How do you grip a surface that is oily in some places and charged in others? That is the problem posed by our target, an archaeal CBS domain-containing protein: a binder has to cover hydrophobic side chains while accommodating the acids, bases and exposed backbone around them. Every structure and outcome here comes from a structural model, plausible but untested by experiment.

Here is the target: MRARVPVMEIMSRTPVTVSPDDTVDRAAATMRTRDIGSLIVVEGGKPSGIVTERDIVTKVAASNLVPSTIKVRDIMSAPVVAIHSQEEVAEAARVMSDRKIRRLAVVDDGKLIGVITENDIVRIWPHLIEVTREYARLGLDEDVRGIEGHCEACGVYSTSLVLDKKLLVCPDCRGG

And here is our starting binder, with 65 residues in three helices: NPPLSVETTLRILRSFAEPGLTAEFIRMFRRLWDEENGPDEEDEEYIEVARSILLILSYFKRASQ

Predicted structure:
Amino acid sequence: MRARVPVMEIMSRTPVTVSPDDTVDRAAATMRTRDIGSLIVVEGGKPSGIVTERDIVTKVAASNLVPSTIKVRDIMSAPVVAIHSQEEVAEAARVMSDRKIRRLAVVDDGKLIGVITENDIVRIWPHLIEVTREYARLGLDEDVRGIEGHCEACGVYSTSLVLDKKLLVCPDCRGG
Amino acid sequence: NPPLSVETTLRILRSFAEPGLTAEFIRMFRRLWDEENGPDEEDEEYIEVARSILLILSYFKRASQ
Repeated sequence: MRARVPVMEIMSRTPVTVSPDDTVDRAAATMRTRDIGSLIVVEGGKPSGIVTERDIVTKVAASNLVPSTIKVRDIMSAPVVAIHSQEEVAEAARVMSDRKIRRLAVVDDGKLIGVITENDIVRIWPHLIEVTREYARLGLDEDVRGIEGHCEACGVYSTSLVLDKKLLVCPDCRGG
Repeated sequence: NPPLSVETTLRILRSFAEPGLTAEFIRMFRRLWDEENGPDEEDEEYIEVARSILLILSYFKRASQ
């Protein structure tokens, strides 16, 4: 029986928002006060973009611009990529991977109801030790095989990736 | 956000036991691990945990066939 985990089960339900007409210094202050790294940009009740700490560093600070003179709309990523709350978490991960993004707006019927991030998906860490011990009792100390994806050293698609230090690599790239 | 239950954790892990998704899960995990603990290539704790995750996902993949 296949497990199903809908996005709404693990998403952040009270997304912190900002107007595209807000200035970057105010957005940054909100990020600091709320201890978060991104804000959903909302215009006319609709999510229109995402602005992140990285946007501020790379597009404002690195260019030596004055944050109070820059508007959120000028540095945000738009349009926002969204997913329905009933979609599966694995599908959210696939969308993030395909679009090379680390978070999605959760939107039902045009209404922003949450945000799902890579961190929400892998926040399972407190239980990984417990799960690992449980499955070790089943004799799971065989070699890992059949890992499928792109080699992190050469980029070639492989069905036989192995973990070499911290990277998943094809057999030709193993051991350098 | 509150910690996920063990049941939810297992359901999430099972959902990533598909071709291509296992690699994506480990990449997400590594990025977040490195943000918390630093990007040490020889982080033995990471390697041990990542290997365990991969073994579990491989087990779930075989069990679903």

We begin with F29->M/R30->M in the binder's second helix. F29 rests against the target's W125 and L128, while R30 forms a salt bridge to the target's E152 and a hydrogen bond to its K166 backbone. Predicted affinity is lower. The methionines keep contact with W125 and K166, but L128 and both polar bonds are lost. Either swap could be responsible, and the starting design remains the current lead.

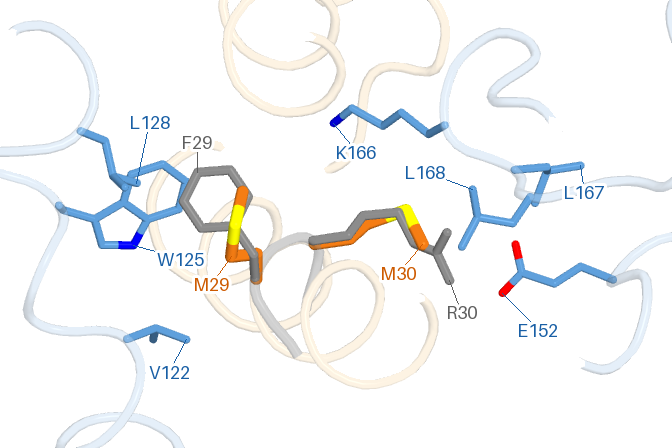
F29->M/R30->M near the target's W125, L128, E152 and K166, with old side chains gray, new ones orange and target residues blue. Dashes in these pictures mark polar contacts in a single prediction; some don't hold up in repeat predictions, and the text doesn't count them.

Next comes R30->Y/I53->W, replacing that same arginine and a third-helix isoleucine that touches the target's L128. This pair underperforms badly in silico, and we drop it. The model cannot place the binder reliably, so crowding by the rings and loss of the salt bridge are only guesses.

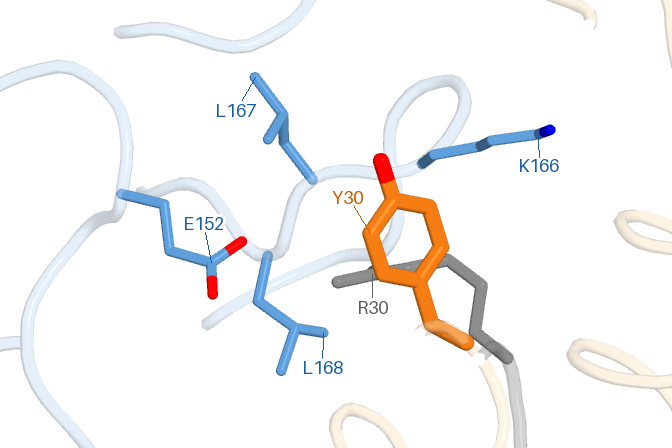
R30->Y beside the target's E152, K166, L167 and L168.

Now take T22->D/L32->Q, both in the second helix. T22 has no consistent partner, and L32 lies against the target's E118 and V122. The pair is predicted to be beneficial and becomes the current lead. D22 grazes the target's G146 to E148, while Q32 keeps V122 and picks up N119. An amide may suit that partly polar patch, though this trial cannot divide the credit.

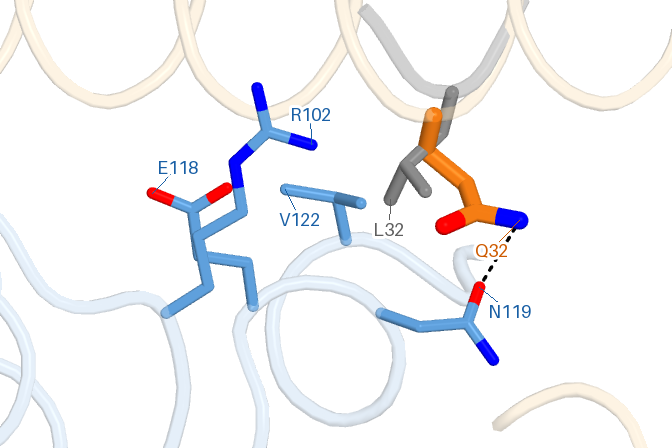
L32->Q among the target's R102, E118, N119 and V122.

L4->H changes the binder's opening loop, where leucine touches the target's I10 and R123 and pairs backbone to backbone with R123. Predicted affinity is higher, so we keep it. Histidine preserves those contacts and adds a hydrogen bond to the target's D120 backbone. The likely advantage is a ring that can both pack and bond.

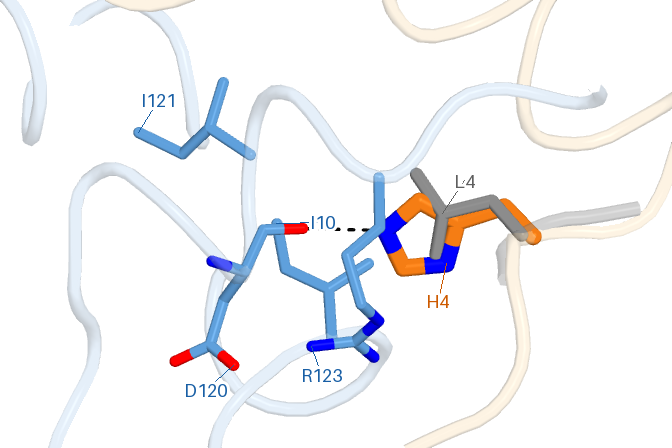
L4->H next to the target's I10, D120 and R123.

E42->D shortens an acid in the loop before the third helix, where it forms a salt bridge with the target's K165. The swap is predicted to be neutral, and E42 stays. Aspartate makes the same bridge, suggesting that either length will do.

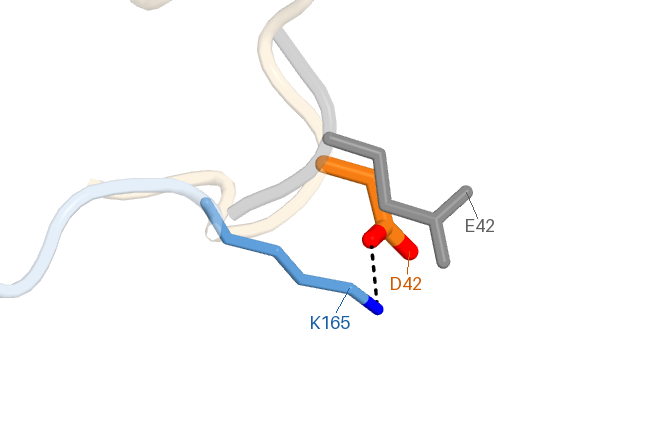
E42->D with the target's K165.

In the first helix we try T9->G. Threonine nestles against the target's I124 and W125 and hydrogen-bonds to the W125 backbone. The design underperforms in silico and is set aside. Glycine loses those contacts and only skims the target's L128; its flexibility may also loosen the helix.

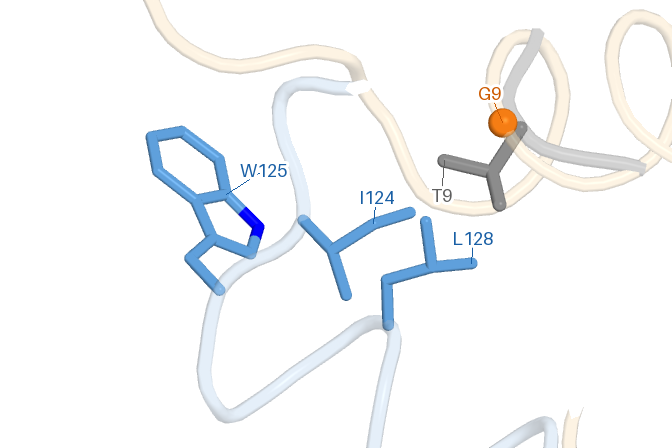
T9->G by the target's I124, W125 and L128.

D40->E alters a loop residue whose backbone bonds to the target's K166. Predicted affinity is about the same, so we retain D40. The bond survives, as you might expect when it does not involve the side chain.

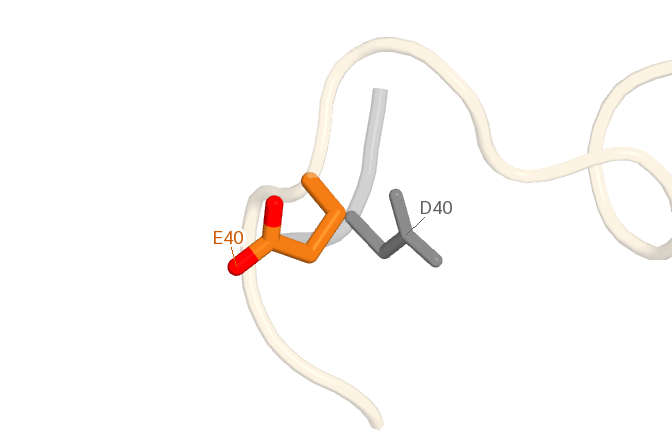
D40->E, with no target residue near enough to show.

We return to the second helix with E24->D/Q32->H. E24 touches the target's S97 and sits near the like-charged E118; Q32 meets the target's N119 and V122. In silico the pair ties with the current lead, which stands. D24 nearly lets go of S97, while H32 keeps both neighbors and hydrogen-bonds to N119. The swaps may each matter little, or they may cancel.

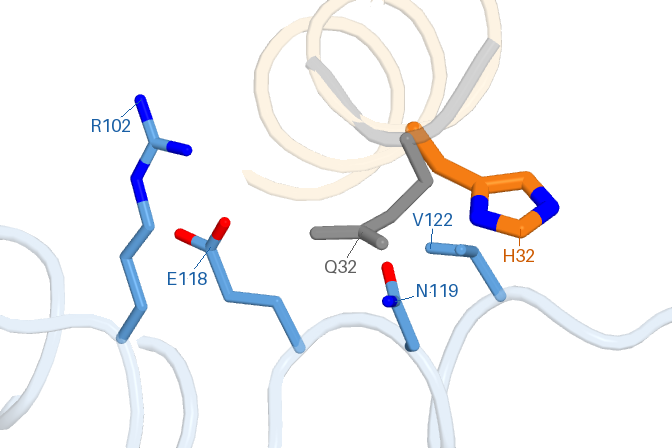
Q32->H among the target's R102, E118, N119 and V122.

Q65->N trims the binder's C-terminal residue, which has no lasting contact with the target. Predicted affinity holds level, and we leave it as glutamine. Asparagine finds no partner either, which probably explains the indifference.

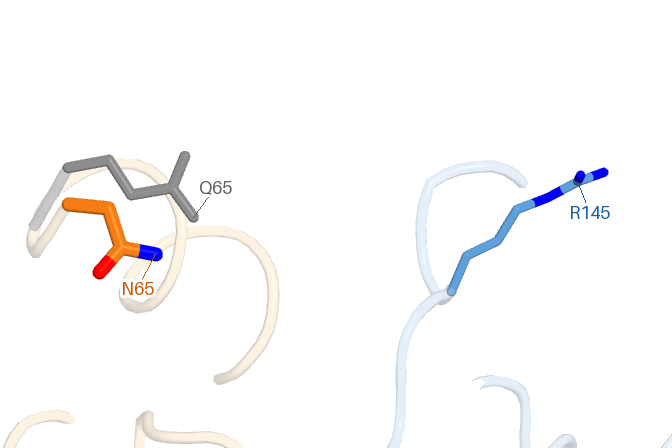
Q65->N with the target's R145.

With V6->R, a first-helix valine touching the target's W125 becomes long and charged. This is predicted to be neutral and is not adopted. Arginine also leans on W125, presumably offering comparable contact despite its charge.

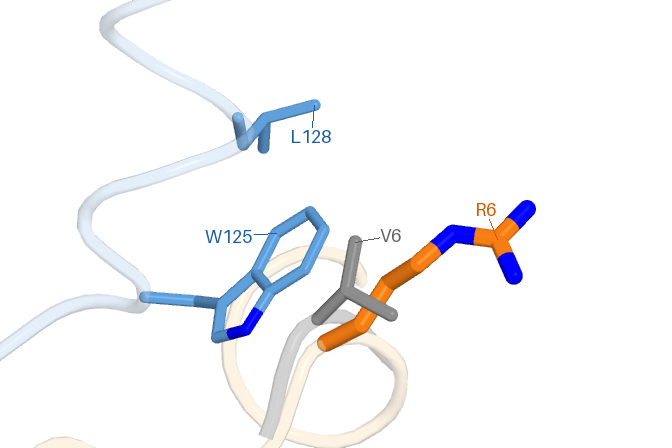
V6->R near the target's W125 and L128.

P19->E sits at the end of the first helix, where proline touches the target's E148. It outperforms in silico and becomes the current lead. In the new pose, glutamate touches the target's A90 and forms salt bridges with its R2 and R94. Pairing an acid with two arginines is the likely gain, although contacts shift elsewhere too.

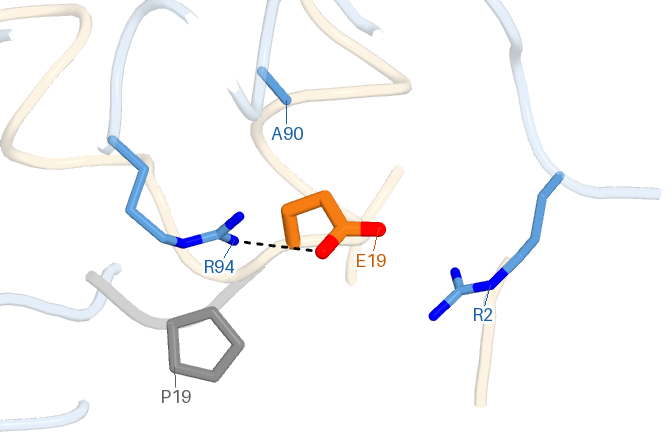
P19->E with the target's R2, A90 and R94, the old binder overlaid on the new pose.

E35->S replaces a second-helix glutamate that forms a salt bridge with the target's R102. Predicted affinity is essentially unchanged, and E35 remains. Serine makes no stable contact, so that bridge seems to contribute little, perhaps because water competes for both charges.

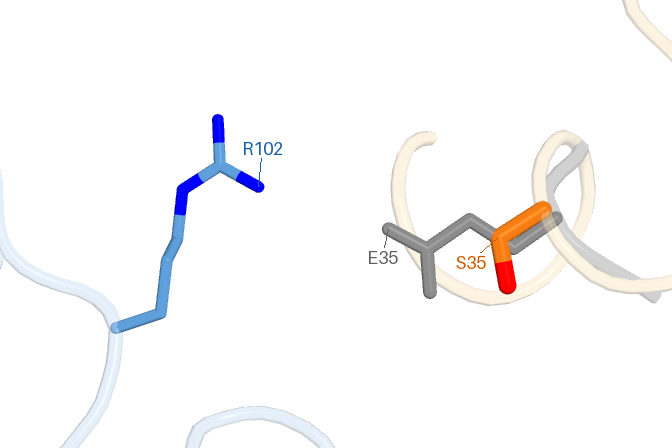
E35->S beside the target's R102.

Now consider D22->H. In the current lead, the aspartate touches the target's I147 and hydrogen-bonds to the backbone of E148, despite that residue's negative charge. The swap is predicted to be deleterious, so D22 stays. Histidine loses the bond and only brushes I147, while the binder's V6 and T9 slip off the target's W125. That backbone bond may help hold the whole pose.

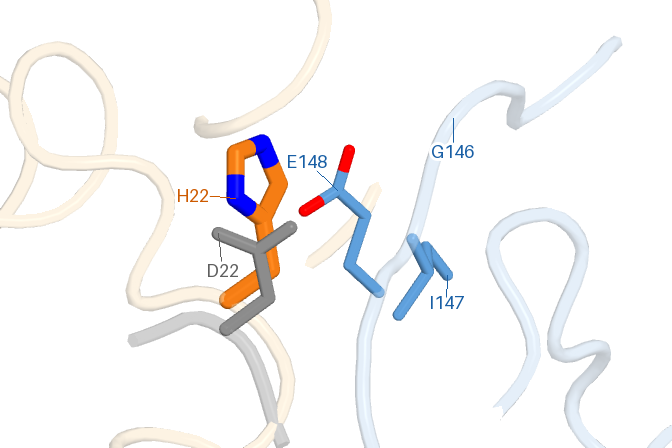
D22->H along the target's G146, I147 and E148.

H4->L/D22->S changes two residues that bond to the target's backbone, at D120 and E148 respectively. Predicted affinity is lower, and we keep neither swap. Leucine still touches the target's I10 and R123 and adds I124, and serine still touches I147, but both side-chain hydrogen bonds vanish. Contact with W125 again suffers. This fits the earlier trials at both positions, without telling us which loss costs more.

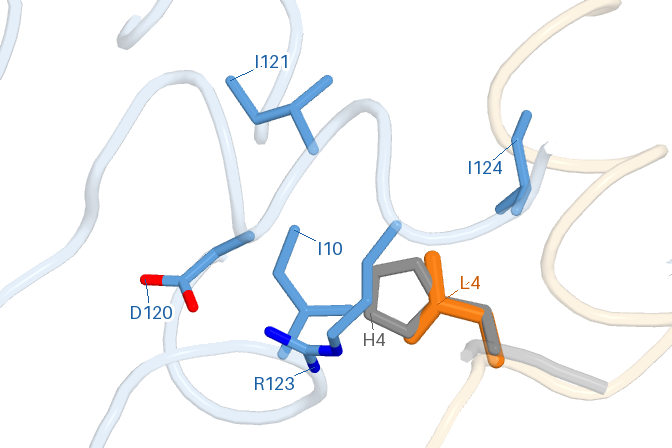
H4->L near the target's I10, D120, R123 and I124.

F25->L/R62->K spans the second and third helices. F25 fits against the target's I121, V122 and I124; R62 forms a salt bridge with the target's D141 and lies beside R145. The pair underperforms in silico, leaving the current lead in place. Leucine scarcely reaches I121 and V122, and lysine loses the bridge, just grazing E142. Poorer hydrophobic filling, the missing bridge or both could explain it.

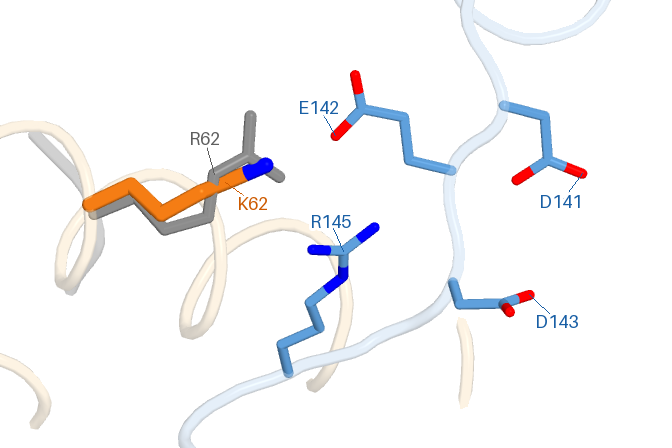
R62->K by the target's D141, E142 and R145.

R27->M/E42->R changes a second-helix arginine touching the target's E152 and the loop acid paired with the target's K165. The combination is predicted to be deleterious and is discarded. Methionine still touches E152, but R42 has no regular partner, and the binder's D22 loses its backbone bond to the target. Both swaps remove a charge that complements its neighbor, so either may be at fault.

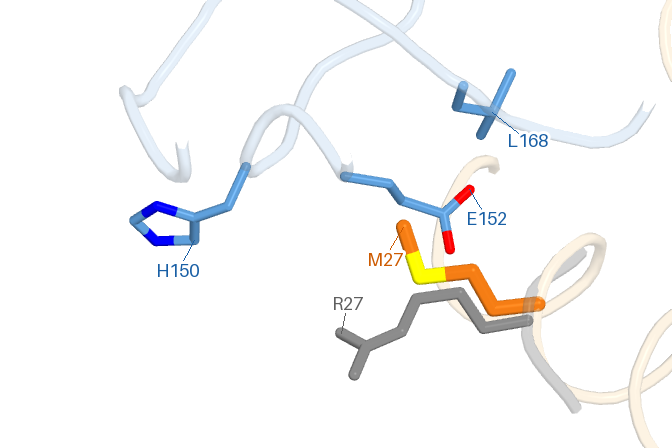
R27->M near the target's H150, E152 and L168.

The best design overall therefore carries L4->H/P19->E/T22->D/L32->Q. Its predicted affinity is much higher than that of the start, and its interface is modelled with confidence.

Here is its sequence: NPPHSVETTLRILRSFAEEGLDAEFIRMFRRQWDEENGPDEEDEEYIEVARSILLILSYFKRASQ

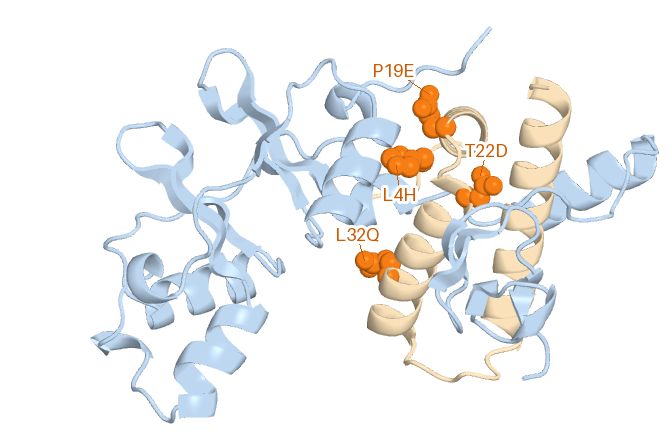
The final complex, with the target pale blue, the binder pale orange and the side chains changed from the start as orange spheres.

So what does this target want? The predictions favor a hydrophobic center, with the binder's F16, F25, M28 and F29 covering the target's A90, A93, I121, V122 and I124, and its L54, L55 and I56 extending that cover along the third helix. These roles rest mainly on modelled contacts, since none of those residues is swapped alone.

Around that center, the predictions favor side chains that bond to the target's backbone: the binder's H4 to D120, T9 to W125 and D22 to E148. They also favor an acid at binder position 19, facing the target's R2 and R94. Paired swaps argue more tentatively for keeping the binder's R27, R30 and R62 near target acids, an acid at 42 and a polar residue at 32. Binder positions 6, 35, 40 and 65 tolerate the alternatives tried.

What the model disfavors is giving up those hydrogen bonds to the target's backbone and, in the combinations tried, shrinking the central aromatics, reversing the charge at 42 or putting bulky rings at 30 and 53.